Client: The site on this YncE family protein from Actinomycetota mixes exposed strand backbone, greasy side chains and charged patches. How can a minibinder satisfy all three?

The target: MGDTKVAVVSLEDYSVRWLEGVGLGPRHVVLSPDGRWLYSTNNKGGTVSKVDTTTGEVVADVSTGSQPRSMDISTDGTALYVVNYGSDSMTKLATDGMRELDEVPTGANPIGISYDDSTGRVWVASYAGTIDVYDEVI

The starting binder, 77 residues: HAELVHEFTIEHRGVRYHARIWREPRPGWLSKRTAVVTNERGEPLDVYVAELDGRLFVASDDQELVEKMVEGLQRLA

Folding the sequences together gives this model.
Amino acid sequence: MGDTKVAVVSLEDYSVRWLEGVGLGPRHVVLSPDGRWLYSTNNKGGTVSKVDTTTGEVVADVSTGSQPRSMDISTDGTALYVVNYGSDSMTKLATDGMRELDEVPTGANPIGISYDDSTGRVWVASYAGTIDVYDEVI
Amino acid sequence: HAELVHEFTIEHRGVRYHARIWREPRPGWLSKRTAVVTNERGEPLDVYVAELDGRLFVASDDQELVEKMVEGLQRLA
């Protein structure tokens, strides 16, 4: 067991602050569109954390699947799409309350994900060499 | 249209790496950041970044690596 930290570096004066208490093994971070929230996939812990960027408080830490890796956020900031490398799935979470909205199978060992704002589709690339496309109704 | 916005070197476990952080603009006010950190043989380290409002967030499952990235960024000051 170990604490994990995300560094926050000011690009004005290059001071650093540490966001502590993030789940085990962060592998990807995304920000909400307004910058208020940071989300971290915690690969070793199998969770996604929601962090208030102003206070540094971890406000939620919820299970998704085995070895979450990449994630992306919808343009309006209401949904996260997380790929679970170890369980061959993608989890859709509502950012309000960090509730699971859906979980769908992917190809083996998903490694990449991208939310396409222009079409409202989610693209998942898997290590097995497949690309899966999901519409927002998933 | 990705733009290189930060470039520096780090030494991690005795090996020198070139760190490059790219900005990929998206429609509207959002932008995406990507970190590419490789040694002289092109072998990568896993580092993840995000940026908004003059703050750069740096994450890795290797906490010592995060510290090295911070040190490298601070040398740009």

Consultant: It starts by pairing its fifth strand with the target's A7 to V9 stretch, laying a helix across target Y14 and W18, and offering aspartates to target R27. All structures and binding effects here are model predictions, and experiments might show otherwise.

Client: Should I expect G54→Y to leave binding intact, or change it?

Consultant: Change it, much for the worse in the prediction. The binder's loop glycine makes a backbone hydrogen bond with target L11, whereas the mutant finds no reliable placement. A bulky ring may not suit this turn.

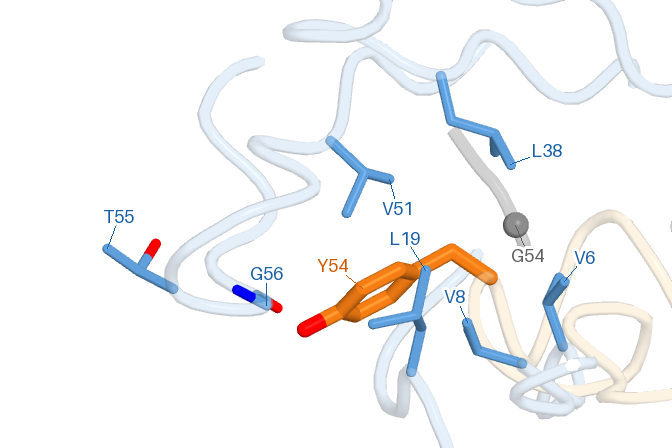
G54→Y overlaid on the earlier pose near target V6, V8 and L38, with the old side chain gray, the new one orange and target residues blue. Dashes in these pictures mark polar contacts in a single prediction; the text counts only contacts that most of the models share.

Client: Does L56→D make the binder stick better?

Consultant: No, predicted binding is far worse. Binder L56 pairs its backbone with target V9 and rests against target L11. With aspartate, no dependable pose emerges, plausibly because charge is costly in such greasy surroundings.

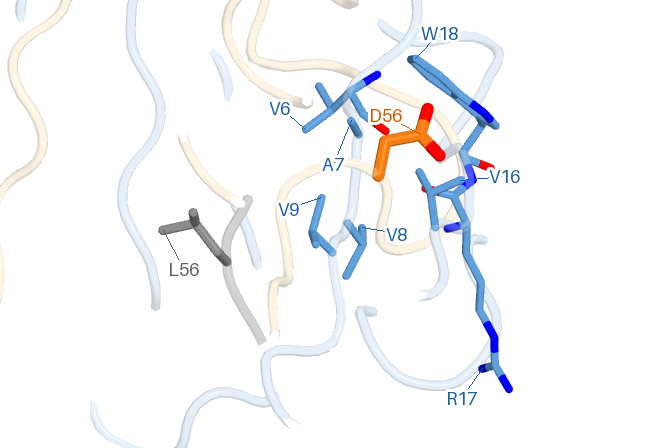
L56→D overlaid on the earlier pose near target A7, V8 and V9.

Client: Should R26→A + A50→M + E51→D + F57→W be avoided?

Consultant: Yes, predicted binding drops steeply. Originally, binder R26 forms a salt bridge with target D72, while A50, E51 and F57 touch target L31, L11 and a hydrophobic patch around V8, respectively. The mutant has no convincing pose. Crowding is possible, but no single mutation can be blamed.

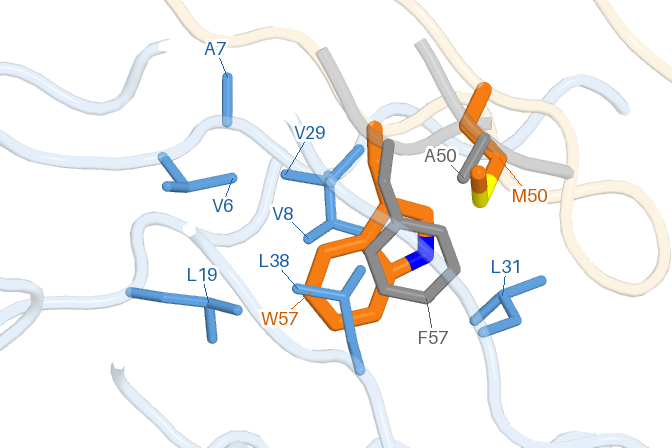
F57→W and A50→M with target V8, L31 and L38.

Client: Would W29→R change binding?

Consultant: Yes, much for the better by prediction, making this the running best. The binder's loop tryptophan only grazes target P33. Arginine forms a salt bridge with target D72, lies against target I73 and hydrogen-bonds to its backbone. A long, positive side chain seems well matched to this acidic patch.

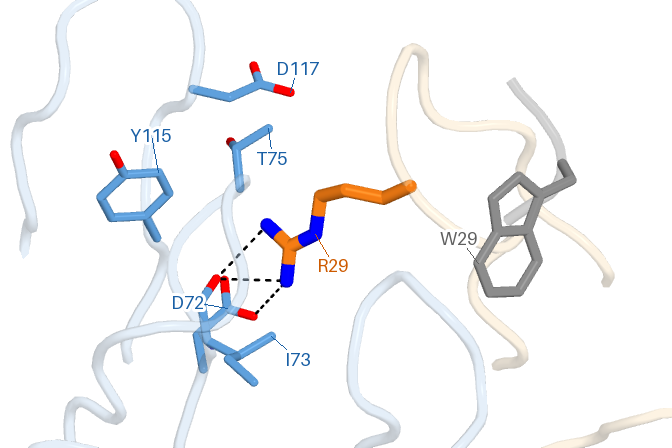
W29→R near target D72, I73 and D117, with the old binder overlaid on the new pose.

Client: Does adding L30→P improve the grip?

Consultant: Yes, predicted binding improves, so it joins W29→R in the running best. Leucine touches target L31, while proline settles against target P33. Binder R29 leaves target I73 and gains a salt bridge with target D117. Proline may stiffen the loop in a useful shape.

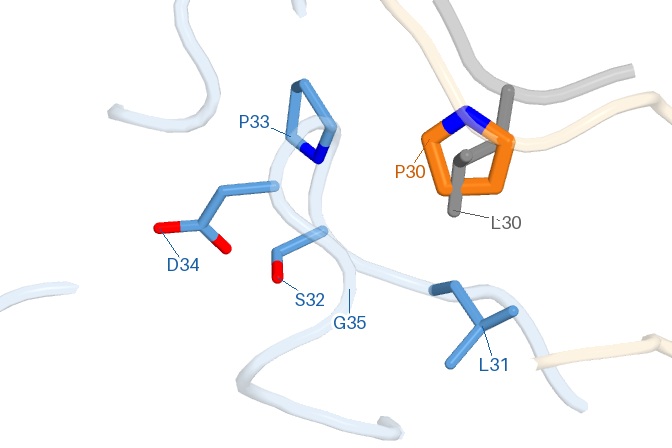
L30→P beside target L31, S32 and P33.

Client: Is Y48→F + G54→A + V58→I + D61→E one to avoid?

Consultant: Yes, modelled binding falls sharply. Binder positions 48, 54 and 58 keep their contacts, and alanine adds one with target E12. But E61 loses the aspartate's salt bridge to target R27 and backbone bond to target P26. The longer acid may fit poorly, though it is not tested alone.

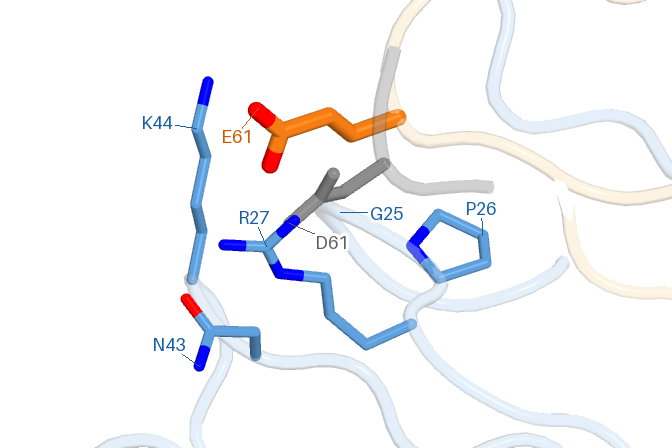
D61→E near target G25, P26 and R27.

Client: Should I expect R29→K + R55→K + V66→F + L73→M to leave binding intact?

Consultant: No, the prediction is far worse, with no trustworthy pose. In the running best, R29 pairs with target D117, R55 bonds to target T53's backbone, and helix residues V66 and L73 touch target W18 and V9. Lysine keeps arginine's charge but offers fewer hydrogen bonds; the larger helix residues could also be responsible.

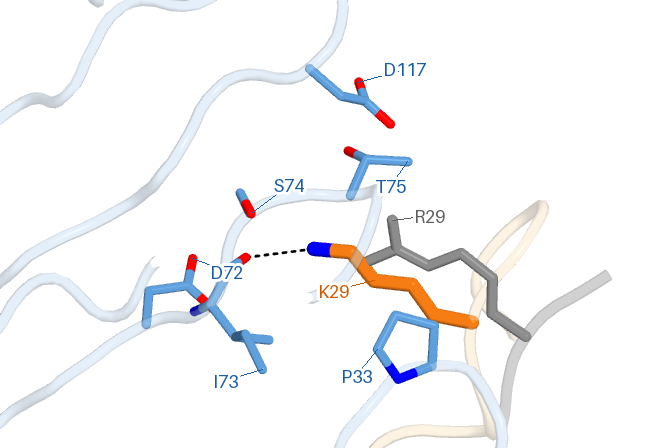
R29→K near target P33, D72 and D117.

Client: Does Y48→S + R55→F + V58→T + A59→W bind better?

Consultant: No, it is predicted to bind much worse. Serine gives up the tyrosine's contacts with target R27 and H28, phenylalanine cannot make arginine's bond to target T53, and tryptophan trades target R27 for V29. Binder D46 also loses its salt bridge, so weaker engagement of target R27 may contribute.

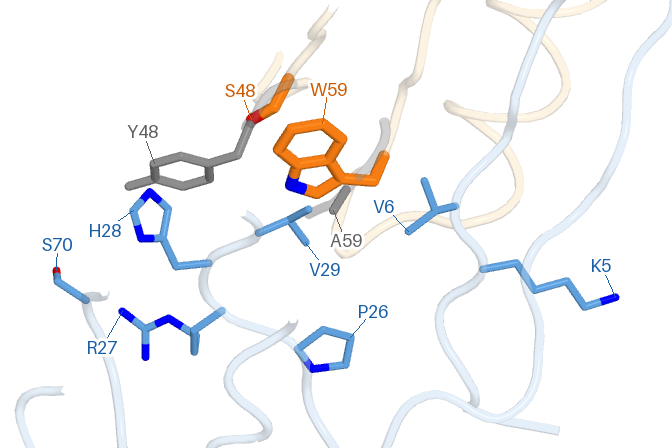
A59→W and Y48→S around target V6, R27, H28 and V29.

Client: Should I steer clear of P30→V + F57→I + V58→M + L73→F?

Consultant: Yes, computed binding suffers badly. Binder position 30 shifts from target P33 to L31, and 73 from target V9 to L11. The new residues at 57 and 58 actually add hydrophobic contacts, so the contacts alone do not explain the decline.

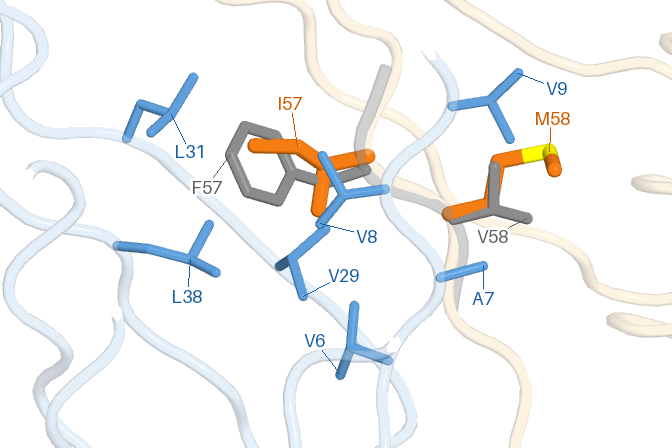
F57→I and V58→M near target A7, V8, L31 and L38.

Client: Would R29→L + D46→Y + G54→A + L73→I alter binding?

Consultant: Yes, much for the worse in the model. The binder loses the salt bridges from R29 to target D117 and from D46 to target R27. Alanine adds contact with target E12, and isoleucine reaches target Y14 instead of V9. The missing charge pairs are a likely, though unisolated, cause.

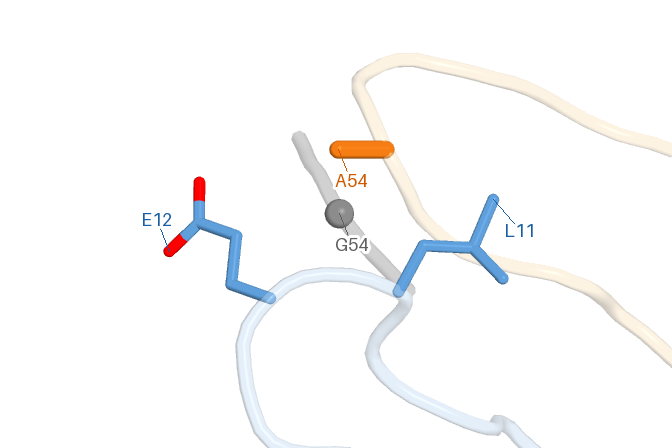
G54→A beside target L11 and E12.

Client: Does E51→D + L56→M + A59→P + L76→Q help it stick?

Consultant: No, predicted binding is far poorer. Binder P59 spreads along target P26 to V29, but proline lacks the amide hydrogen useful for strand pairing. Glutamine drops leucine's contact with target Y14, and binder D61 comes near the like-charged target D3. Any of these might contribute.

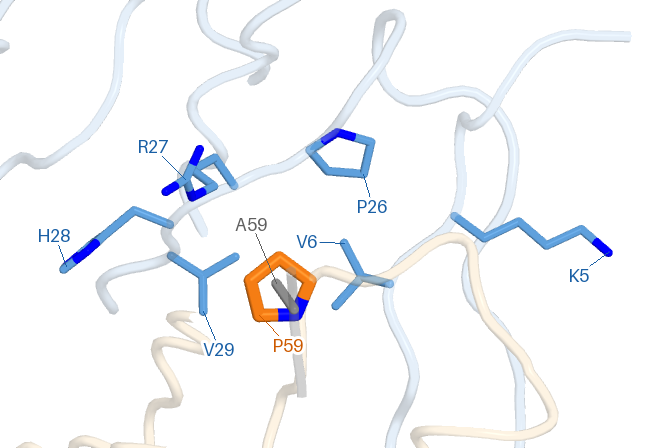
A59→P near target V6, P26, R27, H28 and V29.

Client: Should G54→P by itself be avoided?

Consultant: On this running best, yes: predicted binding plunges. Glycine's backbone bond with target L11 gives way to an uncertain pose. Proline restricts the backbone, which this version of the binder may not accommodate.

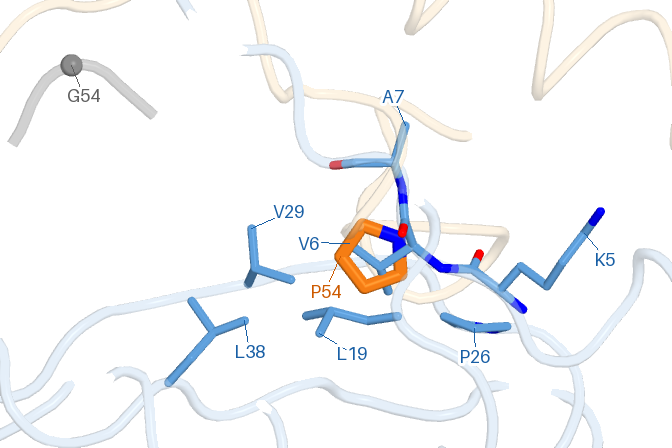
G54→P overlaid on the earlier pose near target V6, A7 and L19.

Client: Should I expect V58→I to change binding?

Consultant: No, the prediction is about the same, and the running best stays. Both side chains suit a strand, and both residues bond to target A7 through the backbone, which probably leaves the extra carbon little to do.

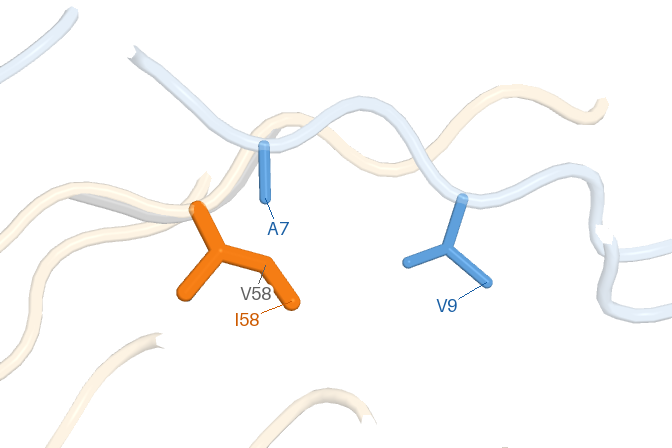
V58→I beside target A7 and V9.

Client: Does H6→F + Y48→K + E51→L + R55→K strengthen binding?

Consultant: No, it greatly weakens it in the model. Binder F6 and L51 both touch target L11, but K55 lacks the bond to target T53. K48 keeps target H28 and loses R27, perhaps through repulsion between positive charges.

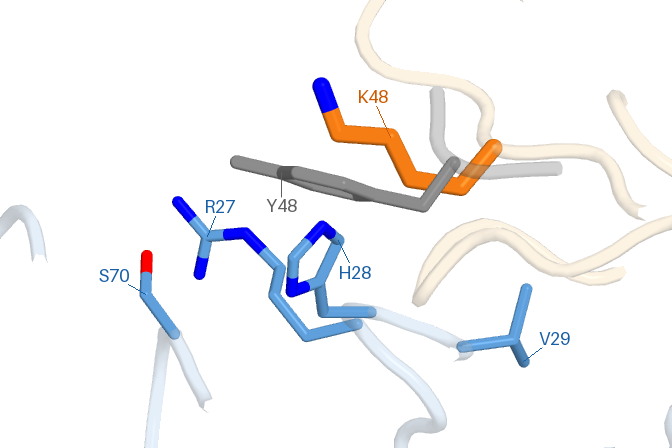
Y48→K near target R27, H28 and V29.

Client: Is L73→G best avoided?

Consultant: Yes, expected binding drops heavily. Binder L73 reaches from the helix to target V9, and without it no firm pose is found. Glycine removes a hydrophobic side chain and may also loosen the helix.

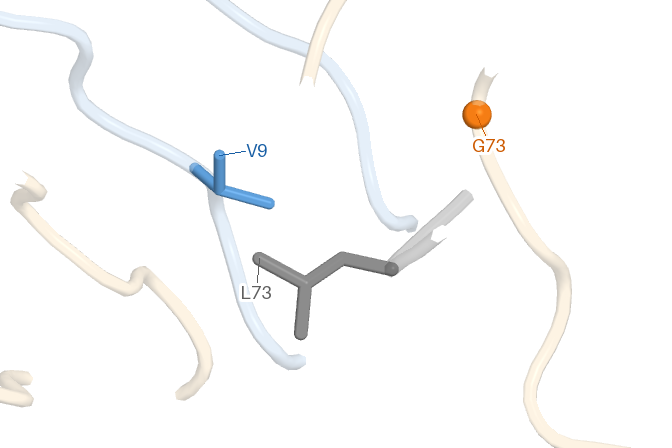
L73→G overlaid on the earlier pose beside target V9.

Client: Would H6→N + R55→Q + L73→V + A77→L preserve binding?

Consultant: No, it is predicted to be far worse. Binder positions 6 and 77 lose their hold on target L11 and Y14, and 73 moves from target V9 to Y14. Glutamine swaps the bond to target T53 for one to R17, which apparently does not compensate.

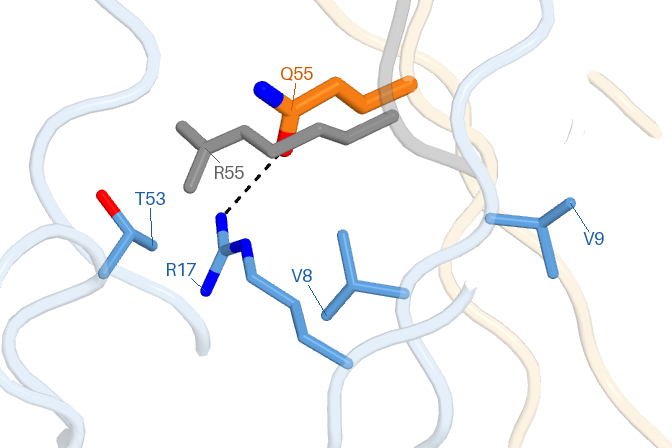
R55→Q near target V8, R17 and T53.

Client: Does E3→K + P44→R + G54→P + V58→I make the binder stick better?

Consultant: Yes, predicted binding improves, and all four enter the running best. Binder P54 keeps the backbone bond with target L11 and adds contact with E12, while I58 still pairs with target A7. Positions 3 and 44 make no lasting contact before or after. Since G54→P alone is harmful and V58→I neutral, the gain seems to depend on context, which the contacts do not explain.

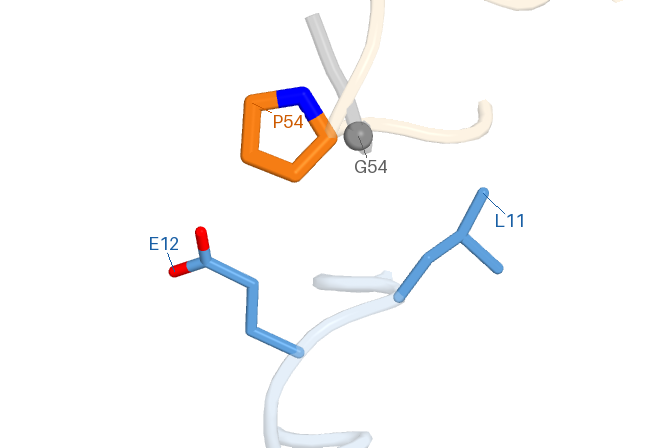
G54→P beside target L11 and E12.

Client: Should Y48→W be avoided?

Consultant: Yes, predicted binding falls a long way, so tyrosine stays. It lies against target R27 and H28, whereas tryptophan keeps only H28. Binder D46 also loses close packing with target R27, suggesting that the larger ring disturbs this cluster.

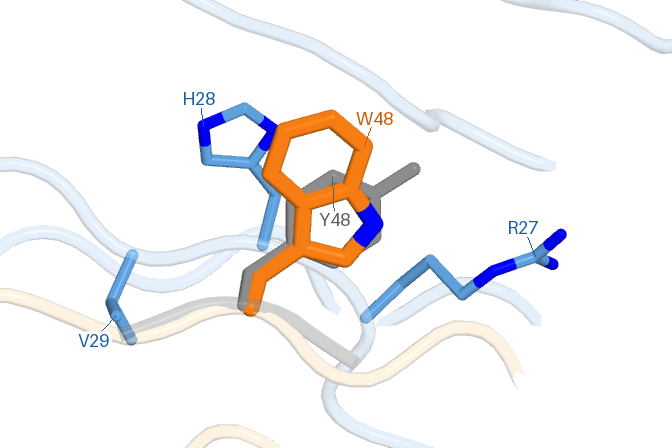
Y48→W near target R27, H28 and V29.

Client: Which design is best overall?

Consultant: The one carrying E3→K + W29→R + L30→P + P44→R + G54→P + V58→I, predicted to bind far better than the start, with a confidently modelled interface.

Its sequence: HAKLVHEFTIEHRGVRYHARIWREPRPGRPSKRTAVVTNERGERLDVYVAELDPRLFIASDDQELVEKMVEGLQRLA

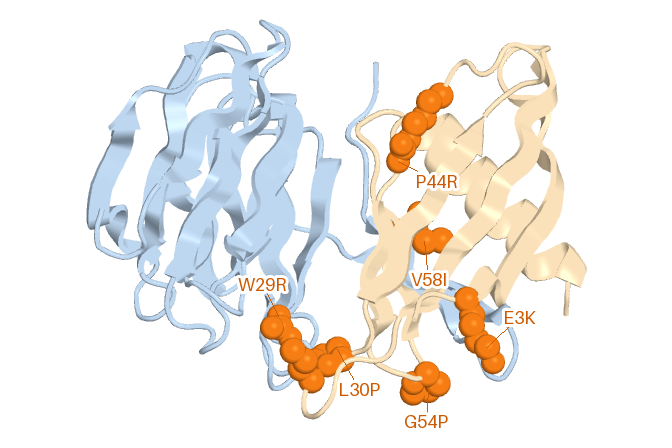
The whole final complex, target pale blue and binder pale orange, with side chains that differ from the start as orange spheres.

Client: What does this target want from a binder?

Consultant: The predictions favor backbone pairing from binder positions 54, 56 and 58 to target L11, V9 and A7, with leucine at 56, phenylalanine at 57 and valine or isoleucine at 58. On the helix, they favor hydrophobic V66, V70 and L73 over target W18, V9 and Y14. They favor arginine at 29 for the target's acidic patch, proline at 30 against target P33, and tyrosine at 48 beside target R27. Aspartates at 46 and 61 and arginine at 55 also look worth keeping, though they change only in combinations.

They disfavor aspartate at 56, glycine at 73, tryptophan at 48 and tyrosine at 54. Proline at 54 is favored only together with its accompanying mutations.